# Side-chain replacements in a nanobody against a TIGR02450 family Trp-rich protein

The target is a TIGR02450 family Trp-rich protein from an unclassified Psychrosphaera, possibly a single domain of it, and the binder is a nanobody (VHH) of 124 residues.

Target sequence: MTSNTTIPNKTASIETLSNVNGVGHCQYNAPKNQVSPKALLNSKWTKVHVTNKEKHFLVTSVTFDEWQNVVECKIEAVISNNEYLLDWRELKQADKWRLGWN

Starting nanobody: QVQLVESGGGLVQAGGSLTLSCVASGRISILNEMGWFRQAPGKEREFVAAIGWSDGSTNYADSVKGRFTISRDDAKNTVYLQMNSLKPEETAVYYCAASLFRPIRFRESSFHYWGQGTQVTVSS

Predicted complex (target, then binder):
């Protein structure tokens, strides 16, 4: 009889939640940056995997709704000046973004 | 690596219509915008139309608004450019392009992957 292995959710707590159906194995927690919506404007970022020589970025605009949720976030590649809309939550992904210009 | 392959170019009479297709393959999940540029002989490559991957929003160069329509078929990873009421000055090589992000200004440098191009010739 199998006792329930408490697979210690070595995964993050988030919300990874016990979708335990997958069960029984180590789960990987992706690394995350600490990002606050109120600290987004003028924040500096480095893209981990550089393309088109676009490595360093600046958040140039952040728009909030009446409930203080971010509804629009613009970033600018510093050297090219190309501007992009970005879902700000992508900045939390430390495998794609690092805080600062490094 | 993402690969983009255009098709559908050819010769068409002024006032006629043509549909271009672009099939994306490879690591396409990293793309957030796809679109079309064109380059006439002796001119710089210029933006024609783009479509956002997540919300389907479209953008057009002023010179083609109302005549060209961009659309996509997600099941086939394909973007289409329907070109109506074609003018001789629209003779060019048309390039499919894709961006890792959603550009605010549609510059050549805002797009990170490119097809090899398909010729469109509009005769008078």
């Amino acid at each position: 009889m199998t006792s329930n292995t408490t697979i210690p959710n070595k995964t993050a707590s988030i919300e990874t939640l016990s979708n335990v159906n997958g069960v029984g194995h180590c789960q990987y927690n992706a690394p995350k940056n600490q990002v606050s919506p109120k600290a987004l404007l003028n924040s500096k970022w480095t893209k981990v995997h550089v393309t088109n020589k676009e490595k360093h970025f600046l958040v140039t605009s952040v728009t909030f709704d009446e409930w203080q949720n971010v509804v629009e976030c613009k970033i600018e590649a510093v050297i090219s000046n190309n501007e992009y809309l970005l879902d700000w939550r992508e900045l939390k992904q430390a495998d794609k973004w690092r805080l600062g210009w490094n | 690596q993402v690969q983009l392959v255009e098709s559908g170019g050819g010769l068409v009479q002024a006032g006629g219509s043509l549909t271009l297709s672009c099939v994306a393959s490879g690591r396409i999940s990293i793309l957030n915008e796809m679109g079309w540029f064109r380059q006439a002989p002796g001119k710089e490559r210029e933006f024609v139309a783009a479509i956002g991957w997540s919300d389907g929003s479209t953008n057009y160069a002023d010179s083609v608004k109302g005549r060209f329509t961009i659309s996509r078929d997600d099941a086939k990873n394909t973007v289409y450019l329907q070109m109506n009421s074609l003018k001789p000055e629209e003779t060019a090589v048309y390039y499919c392009a894709a961006s890792l992000f959603r550009p605010i200004r549609f510059r050549e440098s805002s797009f990170h992957y490119w097809g090899q191009g398909t010729q469109v010739t509009v005769s008078s």

Numbering runs sequentially along each chain and follows no antibody scheme. All structures and outcomes here are computed, and none has been confirmed by experiment.

The site is made mostly of target strands, which supply Lys47, Phe57, Lys74, Trp97 and the stretch from Asn81 to Leu85. Loops add Thr51, Asn52, Glu54 and Ser80, and a helix carries Glu90. The starting nanobody meets this surface with its CDR3 loop. Each mutant is compared with the parent sequence, meaning the best design up to that point.

## Arg105Val, Arg107Asn and Ser110Arg

Binder Arg105 forms a salt bridge with target Glu83. Arg107 hydrogen-bonds to the target's Ser80 backbone and Asn82, while Ser110 bonds to the same Asn82 and rests on target Tyr84.

Replacing them with Val, Asn and Arg brings a large predicted loss, and the complex cannot be modelled reliably. Valine cannot form the salt bridge, and the other replacements greatly alter side-chain length, but their effects cannot be separated.

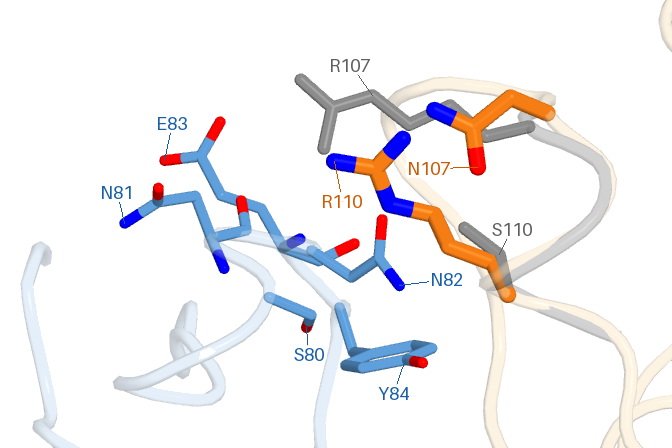
Ser110Arg and Arg107Asn, laid onto the parent's pose near target Ser80, Asn82 and Tyr84, with old side chains gray, new ones orange and target residues blue. Throughout, dashed lines are the polar contacts of just the one model drawn; the text follows the consensus of the predictions, so the two can differ.

## Phe101Ile, Arg102Asn and Ser109Pro

Binder Phe101 lies against target Lys47, Phe57, Tyr84 and Trp97. Arg102 touches target Leu85 and pairs with it backbone to backbone, and Ser109 hydrogen-bonds to target Asn52 and Asn82.

The combination is strongly disfavored by the calculation and yields no trustworthy pose. Proline lacks both a hydroxyl and a backbone NH, which could undo the bonding at 109, though any of the replacements may contribute.

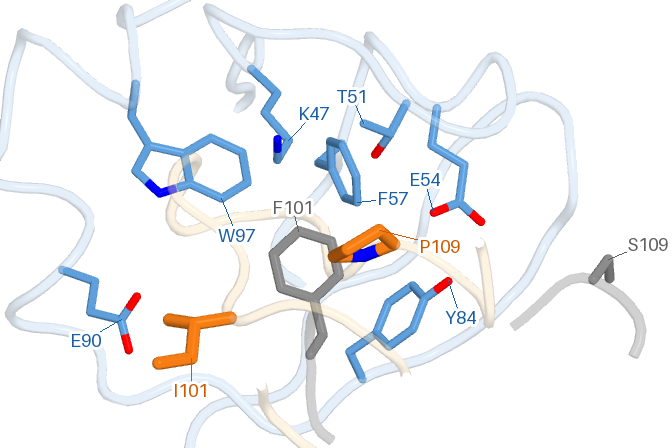
Phe101Ile and Ser109Pro, laid onto the parent's pose, with target Lys47, Phe57, Tyr84 and Trp97.

## Phe111Tyr

Binder Phe111 engages the target through its backbone, which hydrogen-bonds to target Asn52. Tyrosine adds a hydroxyl to the ring.

This mutant underperforms in silico, and its placement on the target is uncertain. The contacts do not explain why, since tyrosine could make the same backbone bond.

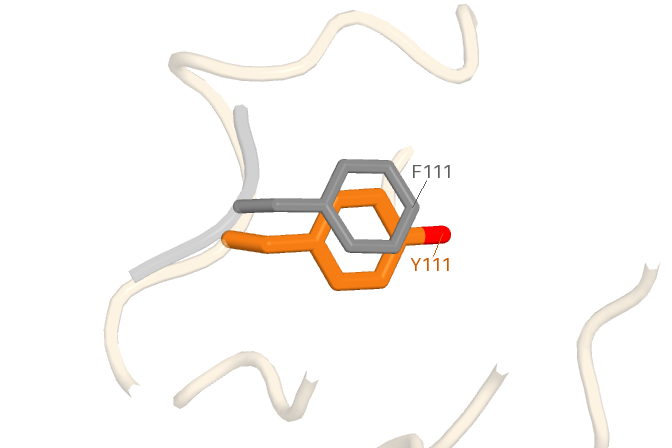
Phe111Tyr, with no target residue near enough to be drawn.

## Pro103Leu

Binder Pro103 sits against target Tyr84, between the CDR3 residues that pair with the target's strand.

Leucine here produces a large predicted loss, with no dependable model of the complex. Since leucine is also nonpolar, the missing property may be proline's ring, which restricts the backbone and presents a compact face to the tyrosine.

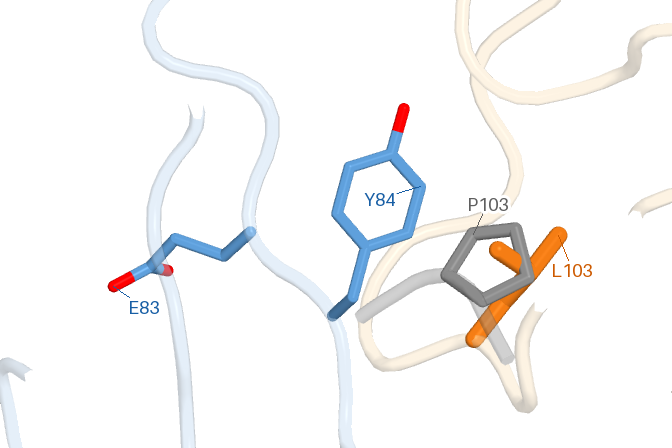
Pro103Leu beside target Glu83 and Tyr84.

## His112Asp

Binder His112 contacts target Thr51, Asn52 and Tyr84 and hydrogen-bonds to target Glu54.

The aspartate mutant falls far below the parent in silico, and no convincing pose emerges. A plausible reason is that it removes the ring's packing surface while placing a negative charge near the target's glutamate.

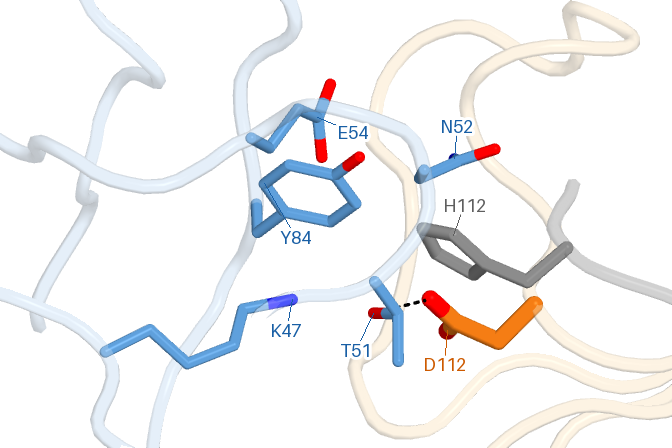
His112Asp among target Thr51, Asn52, Glu54 and Tyr84.

## Phe101Leu

The ring of binder Phe101 meets the target's aromatic cluster of Phe57, Tyr84 and Trp97, along with target Lys47. Leucine is smaller and aliphatic.

The replacement is favored by the calculation, and this mutant becomes the parent sequence. Leu101 keeps only the packing against Phe57 and Tyr84, so added contact cannot account for the gain. A nonaromatic side chain may simply settle into the cluster more comfortably.

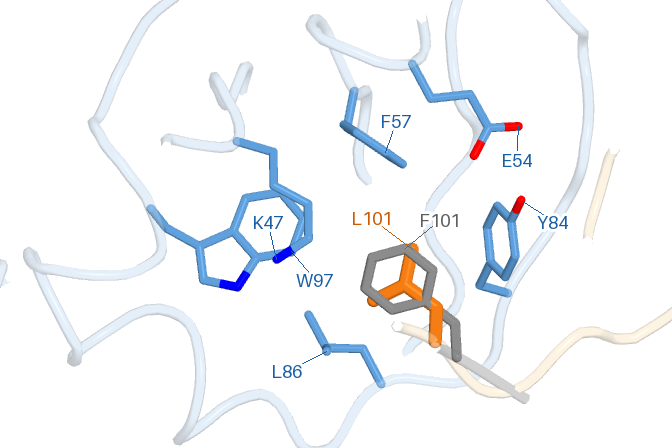
Phe101Leu with target Lys47, Phe57, Tyr84 and Trp97.

## Leu100Val

In the new parent, binder Leu100 leans on target Lys47 and Thr51. Valine shortens it by a carbon.

The predicted outcome is essentially unchanged, so leucine stays. Val100 only grazes those target residues, and the hydrogen bond from binder His112 to target Glu54 disappears. Neither the nonpolar packing nor that bond seems to contribute much.

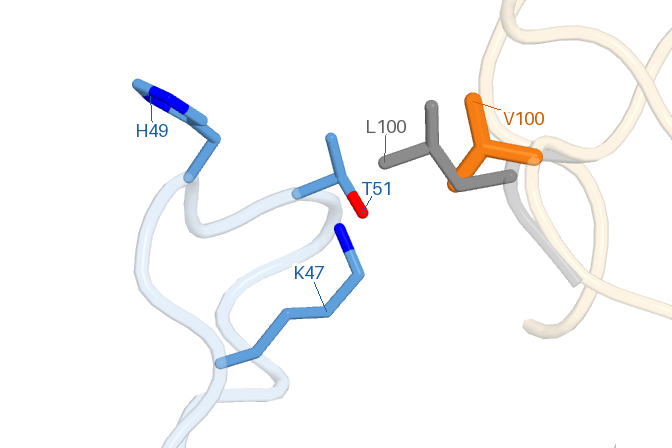
Leu100Val near target Lys47, His49 and Thr51.

## Ser109Ile

Binder Ser109 bonds through its backbone to target Asn52 and Asn82, and through its hydroxyl to Asn82.

Isoleucine gives a predicted loss. It keeps the backbone bond to Asn52 and packs against that residue, but no longer bonds to Asn82, and binder His112 again lets go of target Glu54. Nonpolar contact appears to be a poor substitute for hydrogen bonding to Asn82.

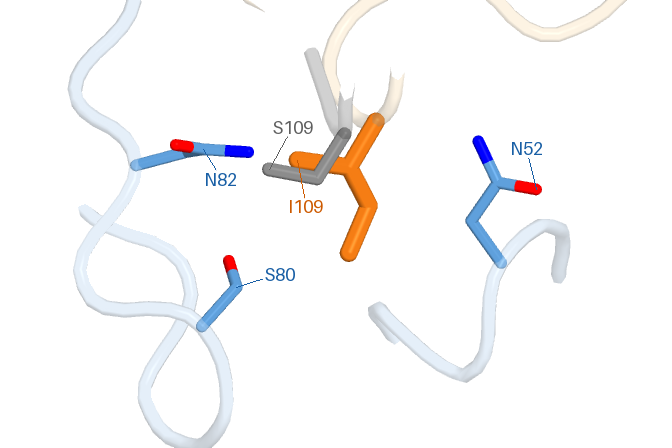
Ser109Ile with target Asn52, Ser80 and Asn82.

## Asn32Lys, Leu101Met and Ser109Asp

Binder Asn32, in CDR1, makes only marginal contact with target Glu90. Leu101 rests on target Phe57 and Tyr84, and Ser109 bonds to target Asn52 and Asn82.

Together the replacements deliver a large predicted gain, and all are carried into the next parent sequence. Lys32 forms a salt bridge with Glu90, and Met101 extends its packing to target Trp97. Asp109 keeps the backbone bond to Asn52 and a side-chain bond to Asn82, but not the backbone bond to Asn82. Binder Ser110 also loses its bond to Asn82, and His112 loses touch with target Thr51 and Glu54.

The new charge pair and methionine's flexible reach are both plausible causes, but this mutant cannot divide the credit.

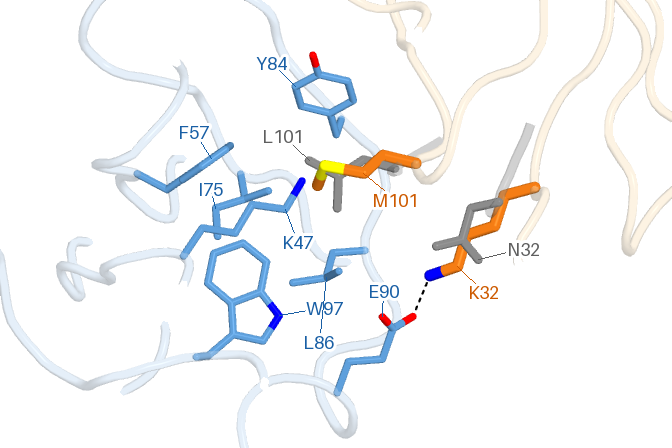
Leu101Met and Asn32Lys with target Phe57, Tyr84, Glu90 and Trp97.

## Ile104Arg

Binder Ile104 lies across target Lys74, Glu83, Tyr84 and Leu85, and its backbone pairs with that of Glu83.

Arginine is heavily disfavored by the calculation, which finds no reliable pose. Although it could in principle pair with the glutamate, it would also bring positive charge near Lys74 and remove a compact nonpolar group that probably suits this strand surface.

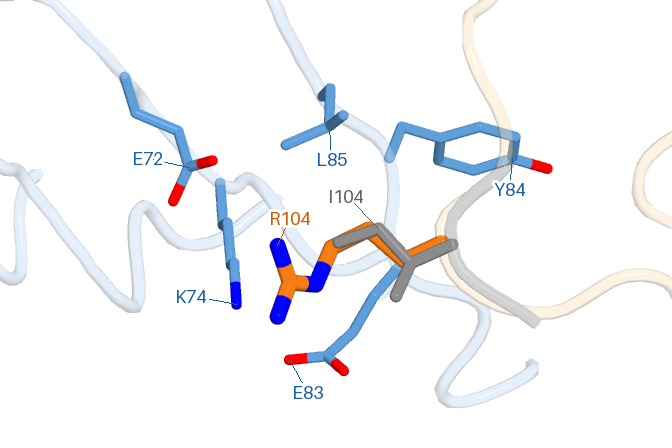
Ile104Arg, laid onto the parent's pose, with target Lys74, Glu83, Tyr84 and Leu85.

## Met101Ile

Binder Met101 contacts target Phe57, Tyr84 and Trp97. Isoleucine is similarly hydrophobic but branches at the beta carbon, next to the backbone.

The result is a large predicted loss. Ile101 still touches Tyr84 and Trp97 but misses Phe57, which phenylalanine, leucine and methionine all reach. Shape therefore seems to matter as well as hydrophobicity. Isoleucine may also have contributed to the earlier loss with Phe101Ile, Arg102Asn and Ser109Pro.

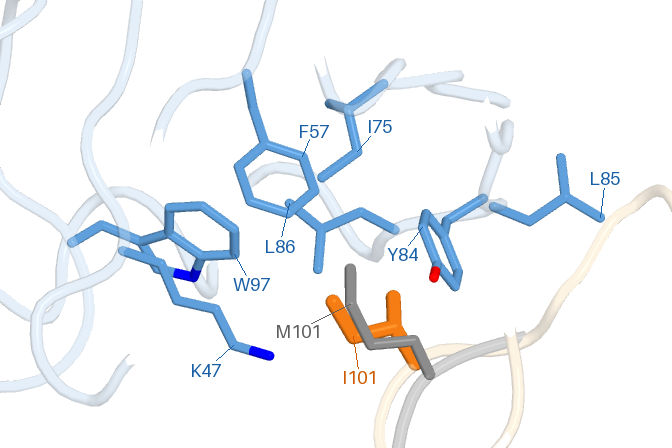
Met101Ile with target Phe57, Tyr84 and Trp97.

## Pro103Leu, Ile104Gln and Asp109His

Binder Pro103 rests on target Tyr84, Ile104 covers target Lys74 and Glu83 through Leu85, and Asp109 bonds to target Asn52 and Asn82.

This mutant underperforms badly in silico and lacks a credible pose. Pro103Leu alone was very costly in an earlier parent and could be sufficient here, so little can be concluded about the glutamine or histidine.

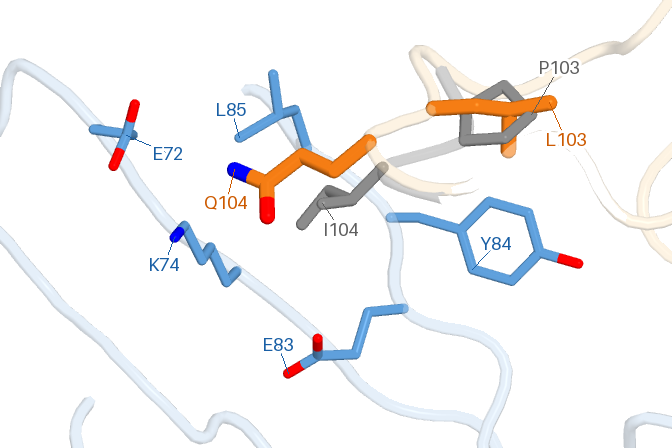
Ile104Gln and Pro103Leu, laid onto the parent's pose, with target Lys74, Glu83, Tyr84 and Leu85.

## Arg102Thr

Binder Arg102 packs against target Leu85, and their backbones hydrogen-bond. Threonine is much shorter and uncharged.

The calculation is nearly indifferent, and the parent keeps arginine. Thr102 preserves both the backbone pairing and the packing, suggesting that this position works mainly through its main chain and has little need for the charge.

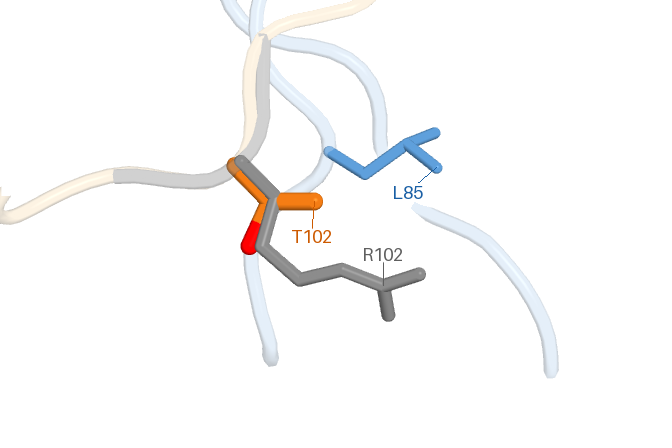
Arg102Thr beside target Leu85.

## Asp109Tyr

Binder Asp109 bonds to target Asn82 through its side chain and to target Asn52 through its backbone. Tyrosine introduces a large ring.

A predicted loss follows. Tyr109 keeps the bond to Asn52, adds one to that residue's backbone, and packs against target Asn52, Glu54 and Ser80, while binder Ser110 regains its bond to Asn82. Like isoleucine, however, tyrosine does not itself bond to Asn82, and the wider contact apparently fails to compensate.

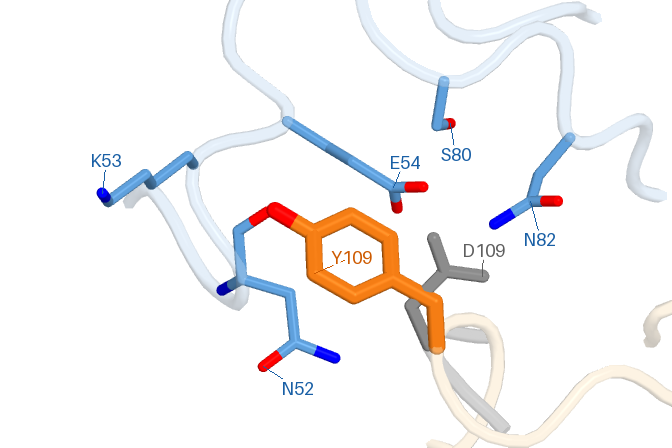
Asp109Tyr with target Asn52, Glu54, Ser80 and Asn82.

## Pro103Ser

Binder Pro103, which packs on target Tyr84, is replaced this time by a small polar residue.

Serine is strongly disfavored by the calculation, and it merely brushes target Glu83 and Tyr84. With both serine and the bulkier leucine faring poorly, proline's particular shape and backbone restraint are the likely requirement.

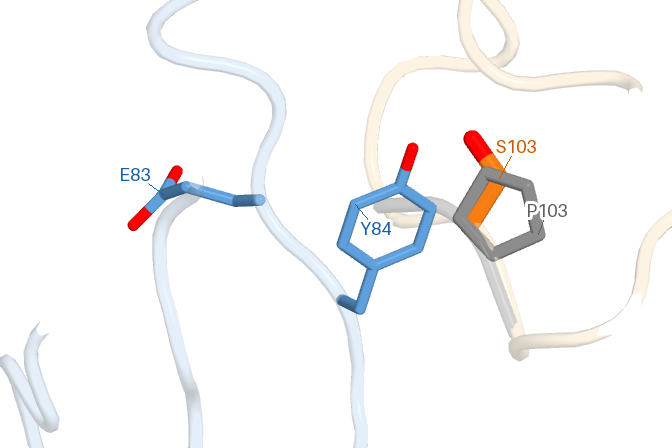
Pro103Ser beside target Glu83 and Tyr84.

## Leu100Asn

In the current parent, binder Leu100 touches target Thr51. Asparagine has a similar shape but ends in a polar amide.

The mutant outperforms the parent in silico and takes its place. Asn100 hydrogen-bonds to target Lys47 and Thr51, and binder His112 recovers its packing on Thr51. An amine and a hydroxyl are natural partners for an amide, which may explain why asparagine helps where valine made little difference.

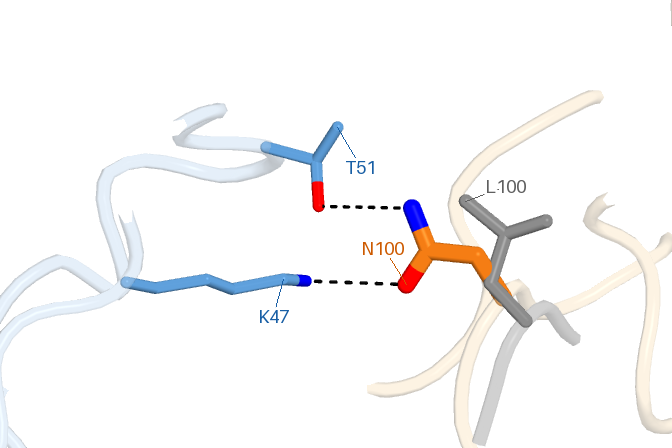
Leu100Asn with target Lys47 and Thr51.

## Ile104Thr, Asp109Arg and Phe111Ile

Binder Ile104 packs on target Lys74 and Glu83 through Leu85. In this parent, Asp109 bonds through its backbone to target Asn52 and Asn82 and through its side chain to Asn82. The Phe111 backbone also bonds to Asn52.

The set produces a large predicted loss. Thr104 retains the old contacts and adds hydrogen bonds to Glu83, and Ile111 keeps its backbone bond. Arg109 reaches the target's Ser80 backbone and keeps its own backbone bond to Asn82, but drops the other bonds. Binder Arg102, Ser110 and His112 lose packing on target Leu85, Tyr84 and Thr51, respectively. The loop may sit less snugly overall, though no single replacement can be blamed.

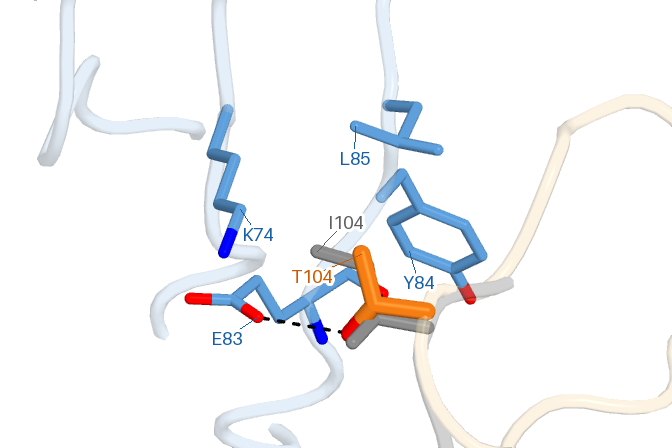
Ile104Thr with target Lys74, Glu83, Tyr84 and Leu85.

## Asp109Ser

This replacement returns binder Asp109, bonded to target Asn52 and Asn82, to the starting serine.

There is no appreciable predicted change, and aspartate is retained. Ser109 makes the same hydrogen bonds, although binder Ser110 no longer packs on Asn82. Negative charge thus seems unnecessary here, and the earlier gain from Asn32Lys, Leu101Met and Ser109Asp probably came mostly from position 32, position 101 or both.

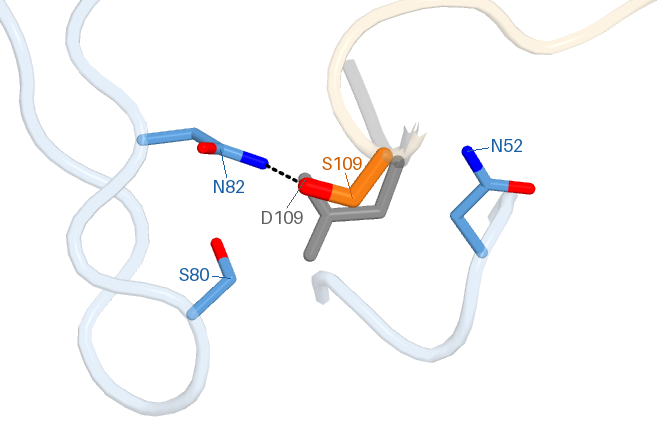
Asp109Ser with target Asn52, Ser80 and Asn82.

## Asp109Glu

Glutamate keeps the charge of binder Asp109 but lengthens the side chain that bonds to target Asn82, next to target Asn52.

It underperforms in silico by a wide margin. Glu109 retains only the backbone bond to Asn52, and Asn82 also loses its hydrogen bond with binder Arg107 and its packing with Ser110. The extra methylene probably displaces the carboxylate and disturbs the neighboring contacts.

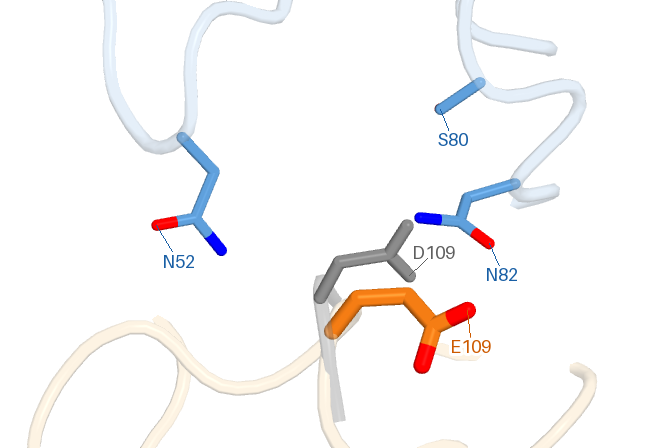
Asp109Glu with target Asn52, Ser80 and Asn82.

## The resulting design and what the target wants

The best design is the Leu100Asn mutant, which differs from the start by Asn32Lys, Leu100Asn, Phe101Met and Ser109Asp. It shows a large predicted gain over the starting nanobody, and its interface is modelled with confidence.

Final nanobody: QVQLVESGGGLVQAGGSLTLSCVASGRISILKEMGWFRQAPGKEREFVAAIGWSDGSTNYADSVKGRFTISRDDAKNTVYLQMNSLKPEETAVYYCAASNMRPIRFREDSFHYWGQGTQVTVSS

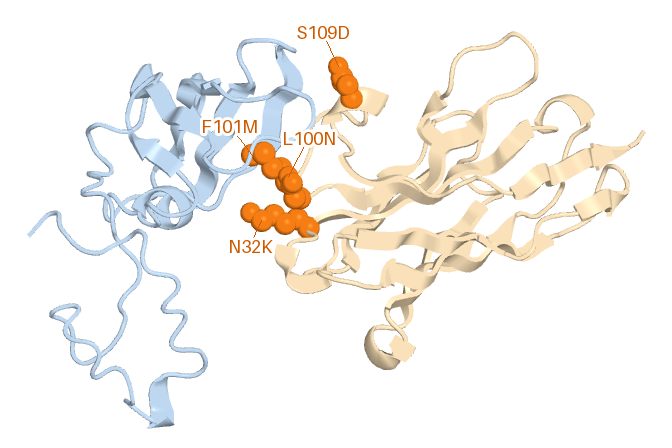
The whole final complex, with the target pale blue, the binder pale orange and the side chains that differ from the start as orange spheres.

The predictions favor a CDR3 that pairs its backbone with the target strand at Glu83 and Leu85. Within that segment they favor proline at binder position 103 against target Tyr84, and isoleucine over arginine at 104, while 102 accepts threonine as readily as arginine. At 101 they favor methionine or leucine, able to reach target Phe57, and disfavor beta-branched isoleucine.

Around this core, the calculation prefers well-matched polar groups: asparagine at binder position 100 for target Lys47 and Thr51, and a short side chain at 109, serine or aspartate, that bonds to target Asn82. Lysine at 32 pairs with target Glu90, although its benefit was never isolated. Arg105, Arg107 and Ser110 are best retained, on the limited evidence of their joint replacement. The predictions also argue against tyrosine at 111, aspartate at 112, and longer or bulkier residues at 109, even when they add contacts.